# A nanobody at the surface of an archaeal UPF0179 protein

The starting design is a 114-residue nanobody that rests all three CDR loops and part of its framework against UPF0179 protein DRN99_00975, from a Thermoproteota archaeon. Every structure and binding outcome here is a prediction, with no experimental measurement behind it.

Target: MGKVTLIGKLQARVGWEFIFLGEATACKRCRLRAVCVESLQPERRYTIKNVKRRVFKCQLHGEVVAVEVEPSPLEVAMESRSVHEGAVTQFIEQNCGIACWNKSLCKPVGLPSGTKVKVESDLGEIDCPLGRNLRKCRVIPL

Starting nanobody: QVQLQESGGGLVQAGGSLRLSCAASGSIPNLDTMGWYRQAPGKQREFVAISLDDLLFYAGSVKGRFTISRDNAKNTVYLQMNSLEPEDTAVYYCNVGVGYGDYWGQGTQVTVSA

Predicted complex (target, then binder):
Amino acid sequence: MGKVTLIGKLQARVGWEFIFLGEATACKRCRLRAVCVESLQPERRYTIKNVKRRVFKCQLHGEVVAVEVEPSPLEVAMESRSVHEGAVTQFIEQNCGIACWNKSLCKPVGLPSGTKVKVESDLGEIDCPLGRNLRKCRVIPL
Amino acid sequence: QVQLQESGGGLVQAGGSLRLSCAASGSIPNLDTMGWYRQAPGKQREFVAISLDDLLFYAGSVKGRFTISRDNAKNTVYLQMNSLEPEDTAVYYCNVGVGYGDYWGQGTQVTVSA
């Protein structure tokens, strides 16, 4: 069974993804705070796997439901020498300093640098404008 | 209007157990959450445990030692507290939620002596 949180009823669909940004100011004294925030890590991406039926009231979202979530797999850029399928490693953001079509792979939203990941598969070479030896990888955050 | 009756507090030696109860009565709408909070002297009230239907959540400091349960037919929530430590000394408050609002009990004192 995955982690449980509360999410707005309109966004609670199986297969949908979201980025958990942490608690809002209104949540600090909310009776539901522990359910909403304590199972998740800020700035991480999650996929909704199951939606519970009962609706609760939330000052931020109006209506929320409980959902089971898992960390989302992501496609990221990794240095070729660090790519070993099946291995657990730390994801390190690539910093090249230019605007680039690969930015979402090099600095992915929802996966902070230093996060432990399992390398699920090597998806091939990235066309890096600076000639870096980078691979596109599907990773599973831990 | 909802009224909460808390019971089960008291003085206990470290390592002991207590069971708190909180019964909701009055004009009882569909209660959606029932839970427990505590406040030690000089500290802010802190979360202990909450039940959302069959989903149970605990503060890290009590996980594995405390168990929340509820009886929806009686509109009653329980907190079984095992392996009590002096740091568990506090006034324990029942909280029940309906819609955007909630109701608080008057609190019951739990004192754990060394």
């Amino acid at each position: 069974m995955g982690k449980v949180t509360l999410i707005g009823k309109l966004q609670a669909r199986v297969g949908w993804e979201f980025i958990f940004l942490g608690e809002a100011t209104a949540c600090k004294r909310c009776r539901l705070r522990a359910v909403c925030v304590e199972s998740l890590q800020p700035e991480r991406r999650y996929t909704i796997k199951n939606v519970k039926r009962r609706v609760f009231k939330c000052q931020l979202h109006g209506e929320v439901v409980a959902v089971e979530v898992e960390p989302s797999p992501l496609e990221v850029a990794m240095e070729s020498r660090s790519v070993h399928e099946g291995a657990v490693t730390q994801f390190i953001e690539q910093n090249c300093g230019i605007a680039c079509w690969n930015k979402s792979l090099c600095k992915p939203v929802g996966l902070p640098s230093g996060t432990k990941v399992k390398v699920e598969s090597d998806l091939g070479e990235i066309d890096c404008p600076l000639g870096r030896n980078l691979r596109k990888c599907r990773v599973i955050p831990l | 209007q909802v009224q909460l009756q808390e019971s089960g507090g008291g003085l206990v030696q470290a390592g002991g157990s207590l069971r708190l109860s909180c019964a909701a009565s009055g004009s009882i709408p569909n209660l959606d959450t029932m839970g427990w909070y505590r406040q030690a002297p000089g500290k802010q009230r802190e979360f202990v445990a909450i039940s959302l239907d069959d989903l149970l959540f605990y503060a890290g400091s009590v996980k594995g030692r405390f168990t929340i349960s509820r009886d929806n037919a009686k509109n009653t929530v329980y907190l079984q507290m095992n392996s009590l430590e002096p740091e568990d000394t506090a006034v324990y408050y029942c909280n029940v939620g309906v819609g955007y609002g909630d109701y608080w009990g008057q609190g019951t004192q739990v004192t754990v002596s060394a």

Numbering runs sequentially along each chain, without an antibody scheme. The target's Arg31 forms a salt bridge with the binder's Asp32 and hydrogen bonds with its Thr33, Tyr37, Gly99 and Gly101. In CDR2, Leu52 and Phe57 cover hydrophobic target residues around Val35, while Asp53 pairs with target Arg54. CDR3's Tyr100 lies against target Lys57 and Cys58.

Each mutant is made from, and compared with, the best design so far: the incumbent.

## The loops around target Arg31

Does L31I compromise predicted binding? No, it improves it, and the edit is kept. In CDR1, Leu31 has a backbone hydrogen bond to target Arg54, whereas Ile31 only grazes that residue. The contacts don't explain the gain.

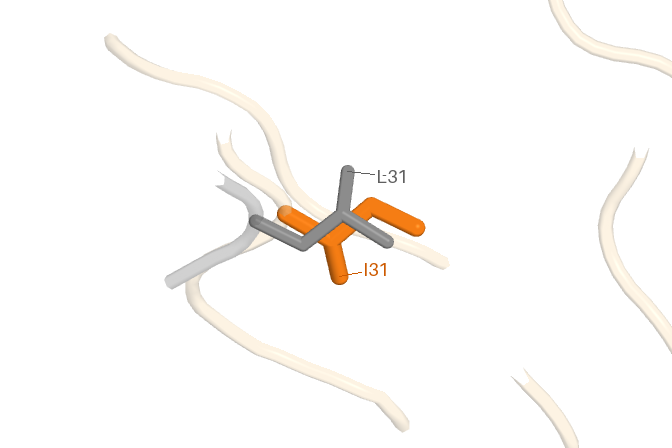
L31I, with no target residue close enough to draw; in the close-ups, old side chains are gray, new ones orange and target residues blue. Each close-up shows one of several predicted models, with close polar atoms joined by dashes; a bond that most other predictions lack is treated as absent in the text.

Is I50R/G99Q predicted to improve on the incumbent? No, it is a large step backward, with no reliable bound arrangement. The binder's Ile50 skims target Arg31 and Val35, and its Gly99 bonds to Arg31 through the backbone. A new positive charge could repel that arginine, or glutamine could crowd the loop.

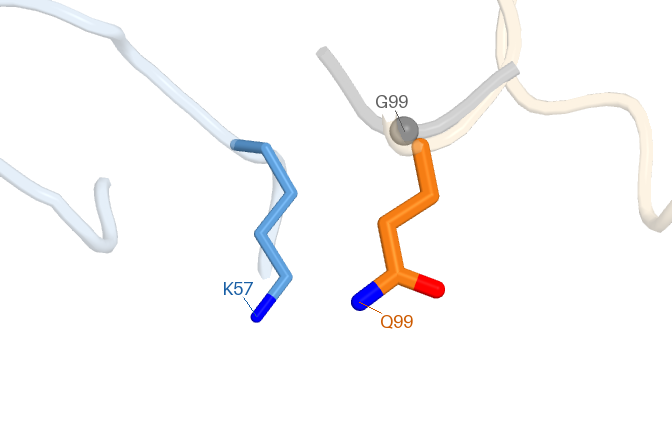
G99Q beside target Lys57, with the mutant laid onto the earlier design's pose.

Is the binder improved by T33Y/A59Y/G101Q? It appears not; predicted binding worsens. Tyr33 lies against target Arg31 and Leu32 but lacks threonine's hydrogen bond, and neither Tyr59 nor Gln101 finds a lasting contact. The binder's Asp32 also switches its salt bridge from Arg31 to Arg54. Eroding the polar network around Arg31 is a plausible cause.

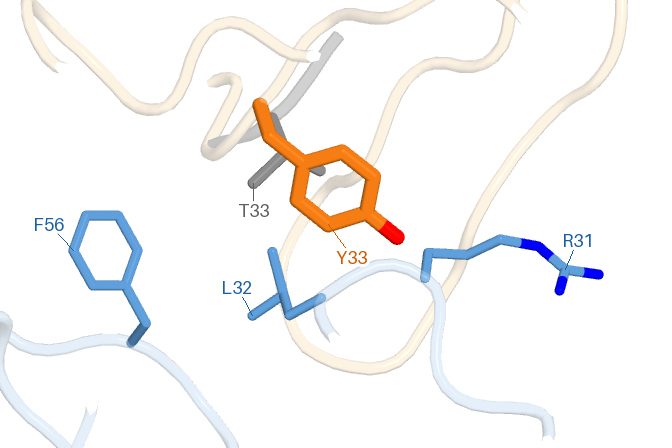
T33Y with target Arg31, Leu32 and Phe56.

Is F57V/N95R a predicted gain, a loss or neutral? Neutral, so the incumbent stays. The smaller Val57 keeps target Val35 and trades Val4 for Glu38. In CDR3, Arg95 improves on asparagine's faint touch by lying along target Arg31 and bonding to the Arg29 backbone. Losses elsewhere, including binder Tyr37's hydrogen bond, may offset this.

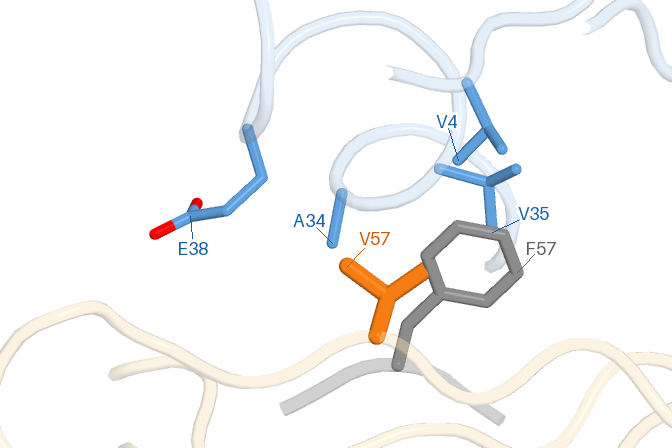
F57V with target Val4, Ala34, Val35 and Glu38.

## CDR3 and the target's Lys57 strand

Does G97P/Y100F reduce predicted binding? Yes, sharply, and no trustworthy complex emerges. Phenylalanine retains the ring that Tyr100 sets against target Lys57, Cys58 and Gln59, dropping only the hydroxyl. Proline restricts the backbone where Gly97 brushes target Arg31, so a distorted loop is a reasonable but untested explanation.

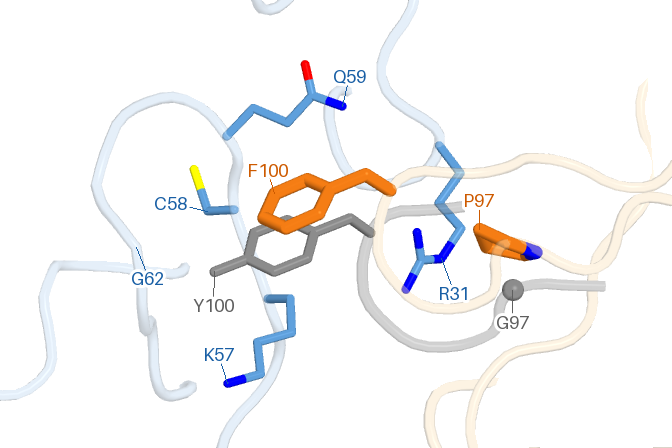
G97P/Y100F laid onto the earlier design's pose, with target Arg31, Lys57, Cys58 and Gln59.

Does D32E/Y100S gain or lose predicted affinity? It loses a great deal, and the binder's placement becomes uncertain. Glutamate keeps Asp32's charge but is longer, which may misalign the salt bridge to target Arg31. Serine, meanwhile, removes the ring beside target Lys57. Either could contribute.

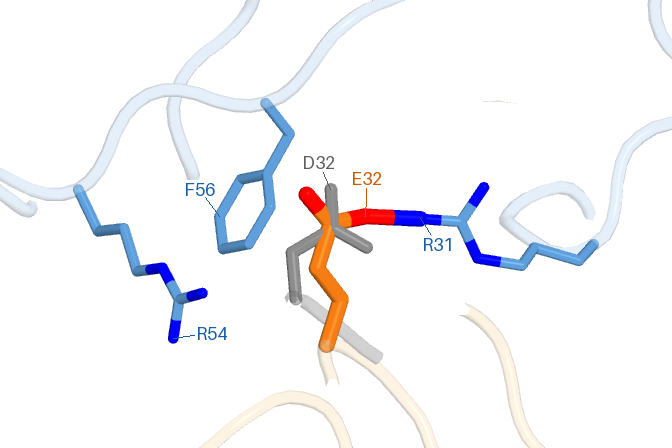
D32E with target Arg31, Arg54 and Phe56.

Does D32E/L52K/Y100Q compromise binding relative to the incumbent? Yes, severely in the prediction, again without a dependable complex. Besides lengthening Asp32 and removing the Tyr100 ring, it puts a charge where Leu52 meets target Leu6, Leu32, Val35 and Phe56. Burying lysine among such residues is usually costly, though its share here is unknown.

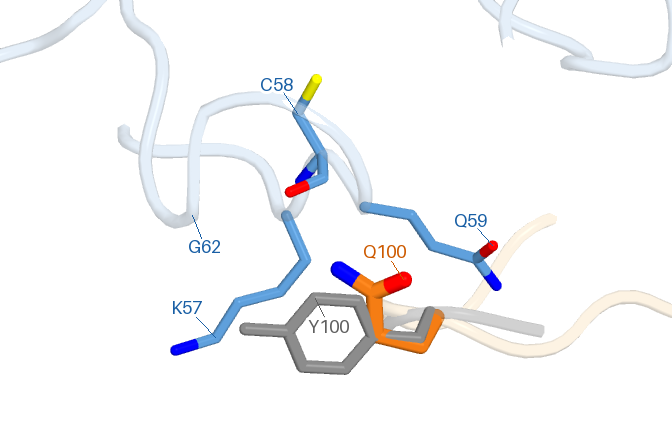
Y100Q laid onto the earlier design's pose, near target Lys57, Cys58 and Gln59.

## CDR2 and the patch around target Val35

Is F57V/G101E expected to beat the incumbent? Yes, and both edits carry forward. Val57 holds target Val35 and gives up Val4, which binder Leu55 picks up, while binder Gly60 gains a backbone hydrogen bond to target Glu38. Glu101 only brushes target Arg31, without glycine's backbone bond, though its charge may suit this basic surface. Neither edit is tested alone.

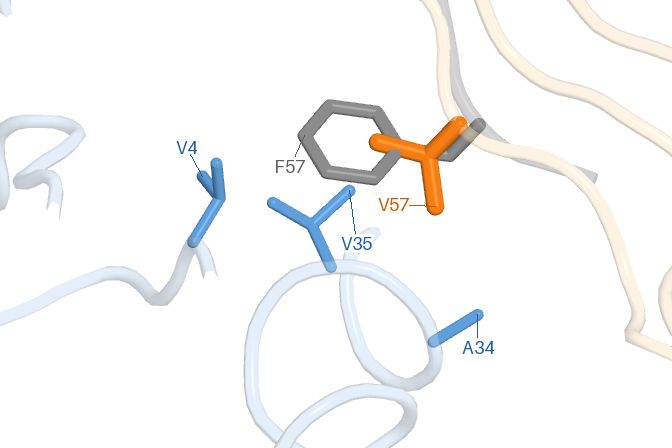
F57V with target Val4, Ala34 and Val35.

Does I50N improve the binder? It appears not; modelled binding weakens. Ile50 lightly touches target Arg31, Leu32 and Val35, while asparagine bonds to the Arg31 backbone. Binder Tyr37 loses its own bond to that backbone, and Gly60 its bond to target Glu38. The new hydrogen bond seems a poor trade for these and for nonpolar cover.

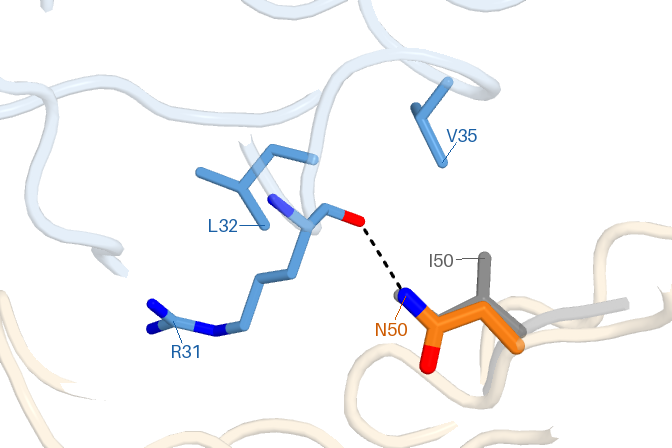
I50N with target Arg31, Leu32 and Val35.

Where does L52V/V98R/D102E fall: gain, loss or neutral? It is a predicted gain and becomes the incumbent. Val52 keeps target Val35 and Phe56 but releases Leu32, and binder Ile50 settles against Val35. Glu102 reaches target Arg31 more fully than aspartate does, while Arg98, like valine, hardly meets it. A snugger fit may outweigh binder Asp53's lost salt bridge to target Arg54, but the credit can't be divided.

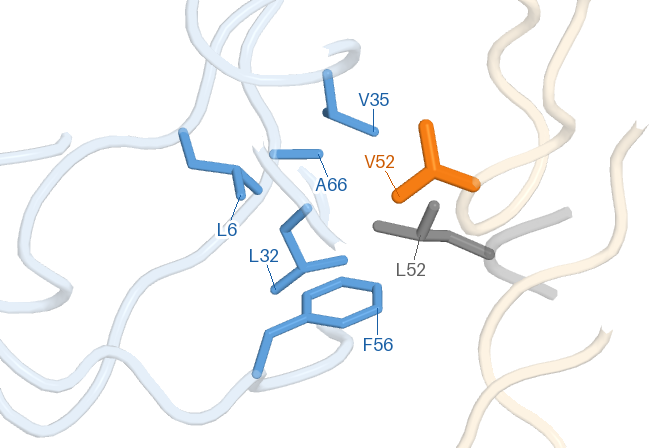
L52V with target Leu6, Leu32, Val35, Phe56 and Ala66.

## CDR3 side chains at the rim

Does E101D reduce binding to the target? No, predicted binding holds, and the incumbent stays. In the current complex, binder Glu101 has a backbone hydrogen bond to target Arg31. The shorter aspartate makes only glancing contact, so that bond seems dispensable.

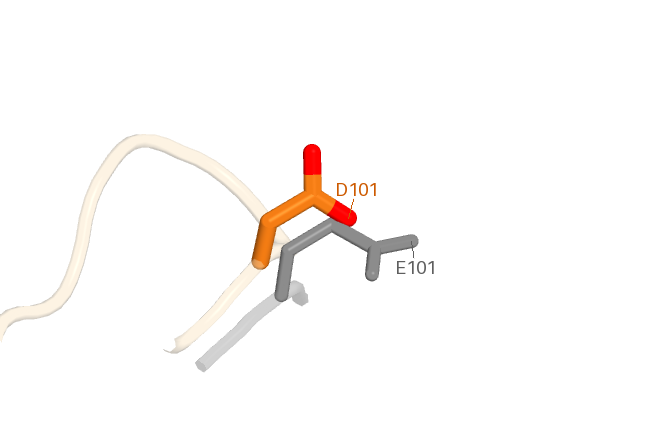
E101D, with no target residue near enough to draw.

Does Y100E/E101W gain or lose affinity? Neither, by prediction, and it is set aside. Glu100 loses tyrosine's contact with target Gln59 but adds a salt bridge to Lys57, while Trp101 gives up the backbone bond and just skims target Arg31. Position 100 evidently can do without a ring here, perhaps because the charge pair compensates.

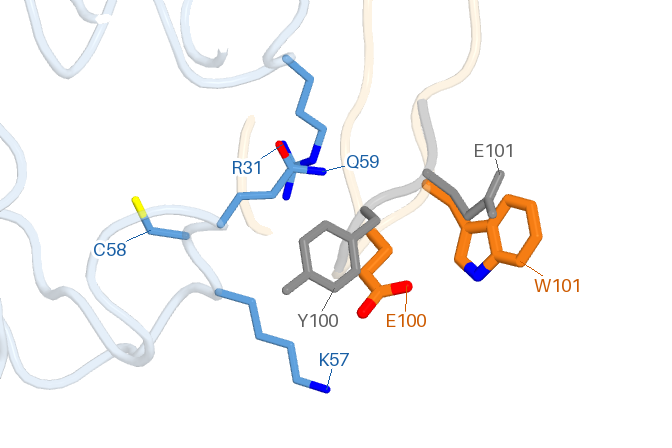
Y100E/E101W with target Arg31, Lys57, Cys58 and Gln59.

Does E101R compromise predicted binding? No, it matches the incumbent, which remains in place. Arginine also loses the backbone bond and has little contact with target Arg31. That even a charge reversal is tolerated argues against charge at 101 explaining the earlier F57V/G101E gain.

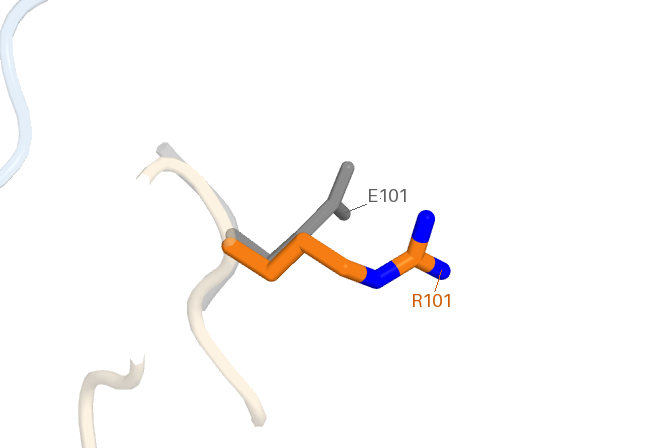
E101R, with no target residue within drawing range.

Is P29D/R98Q predicted to be an improvement? No, it is roughly equal and is not kept. Neither proline nor aspartate at CDR1 position 29 engages the target steadily, and glutamine at 98 is as marginal to target Arg31 as arginine is. Both positions look peripheral.

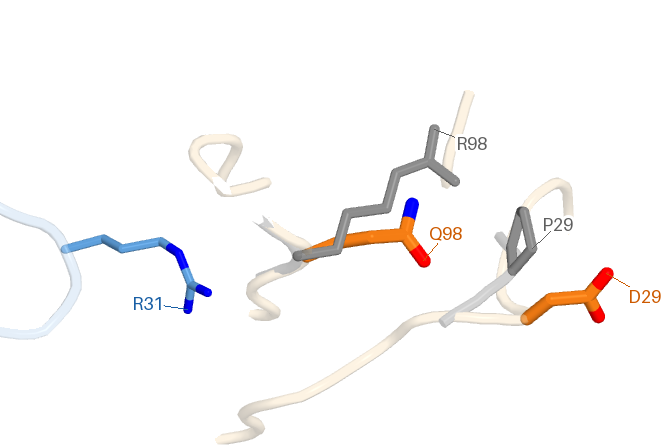
P29D/R98Q with target Arg31.

## Around target Lys52 and Arg54

Is the binder improved by L55Y/G97S? It appears not; predicted binding falls steeply. CDR2's Leu55 nestles among target Val4, Lys52, Ala66 and Glu68. Tyrosine keeps these, adds Val67 and hydrogen-bonds to target Asn50, while Ser97 presses closer to target Arg31. Yet binder Thr33 loses its bond to Arg31, suggesting that the added bulk disturbs the fit.

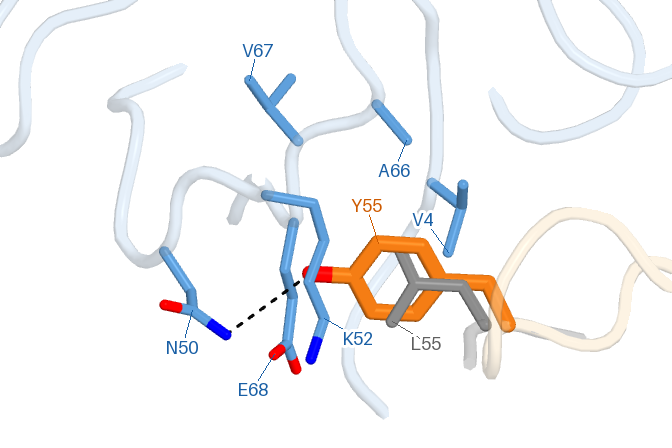
L55Y with target Val4, Asn50, Lys52, Ala66, Val67 and Glu68.

Does L55R count as a gain, a loss or neutral? A large predicted loss. Of leucine's partners on the target, arginine retains only Val4, and binder Phe47 and Ile50 lose contacts too. With no other edit involved, this is good evidence that the site prefers leucine's compact, nonpolar shape to a long cation, which may also be repelled by target Lys52.

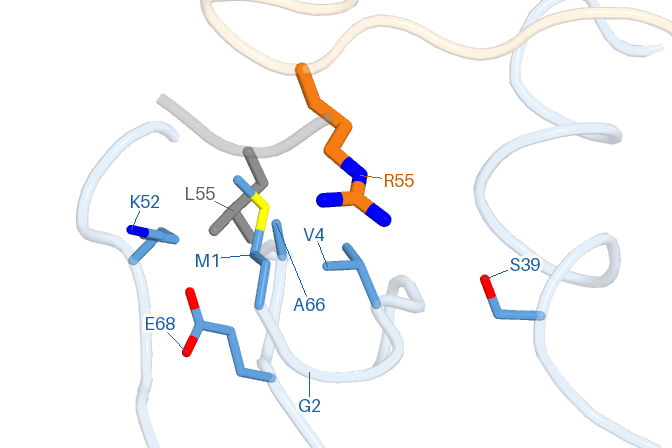
L55R with target Val4, Lys52, Ala66 and Glu68 among its neighbors.

Does D32L/G99I reduce predicted binding? Yes, heavily, leaving no credible binding mode. Leucine cannot form the salt bridge to target Arg31 that Asp32 makes while resting on Arg54 and Phe56. Isoleucine adds a branched side chain where Gly99's backbone bonds to the same Arg31. Both plausibly disrupt its recognition.

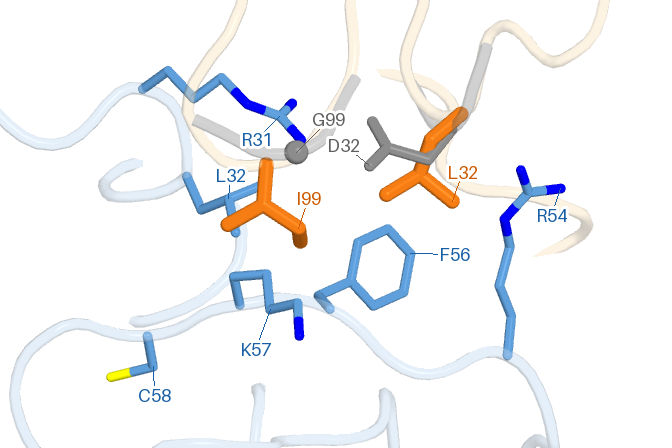
D32L/G99I laid onto the earlier design's pose, with target Arg31, Arg54, Phe56 and Lys57.

Does N30G/D54E gain or lose affinity? It gains, by prediction, and takes over as the incumbent. Gly30 gives up asparagine's backbone bond to target Arg54, while Glu54 preserves the salt bridge to target Lys52 with less packing. Next door, binder Asp53 gains a hydrogen bond to the target's Arg53 backbone and contacts with Arg54 and Phe56. The benefit may therefore come from reseating CDR2.

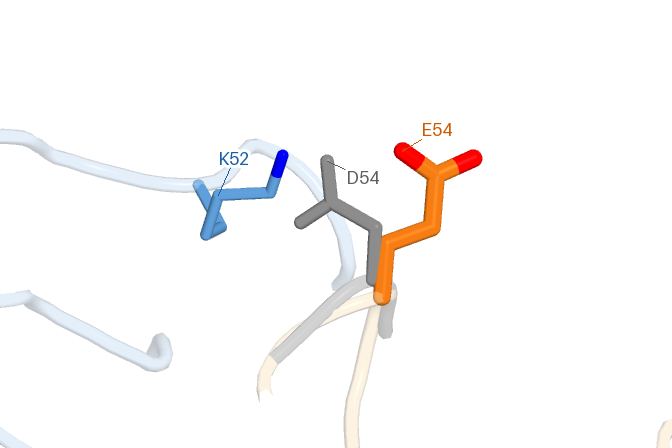
D54E with target Lys52.

## What this target wants

The best design overall carries N30G/L31I/L52V/D54E/F57V/V98R/G101E/D102E. It is predicted to bind far better than the start, with a confidently modelled interface.

Final nanobody: QVQLQESGGGLVQAGGSLRLSCAASGSIPGIDTMGWYRQAPGKQREFVAISVDELLVYAGSVKGRFTISRDNAKNTVYLQMNSLEPEDTAVYYCNVGRGYEEYWGQGTQVTVSA

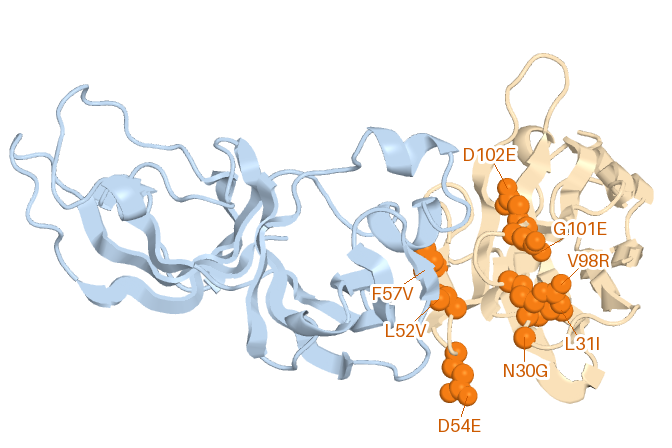
The final complex, with the target pale blue, the binder pale orange and the side chains that differ from the start as orange spheres.

The predictions favor a close polar fit around target Arg31: the binder's short, acidic Asp32, its small hydrogen-bonding Thr33, and glycines at 97 and 99. Every mutant altering one of these fares worse, though always alongside other edits.

In CDR2, they favor modest aliphatic side chains: Ile50 and Val52 against target Val35, and Leu55 and Val57 near target Val4. Single edits argue directly against asparagine at 50 and arginine at 55. Beside them, the binder's acidic Asp53 and Glu54 suit the target's basic stretch from Lys52 to Arg54.

Isoleucine is preferred to leucine at binder position 31, for unclear reasons. Position 100 can meet target Lys57 with tyrosine or, in the one pairing tried, glutamate, while 29, 98 and 101 look permissive. The models discourage positive charge on the hydrophobic patch and bulk that crowds target Arg31, and extra contacts at an edited residue are no guarantee of a better predicted binder.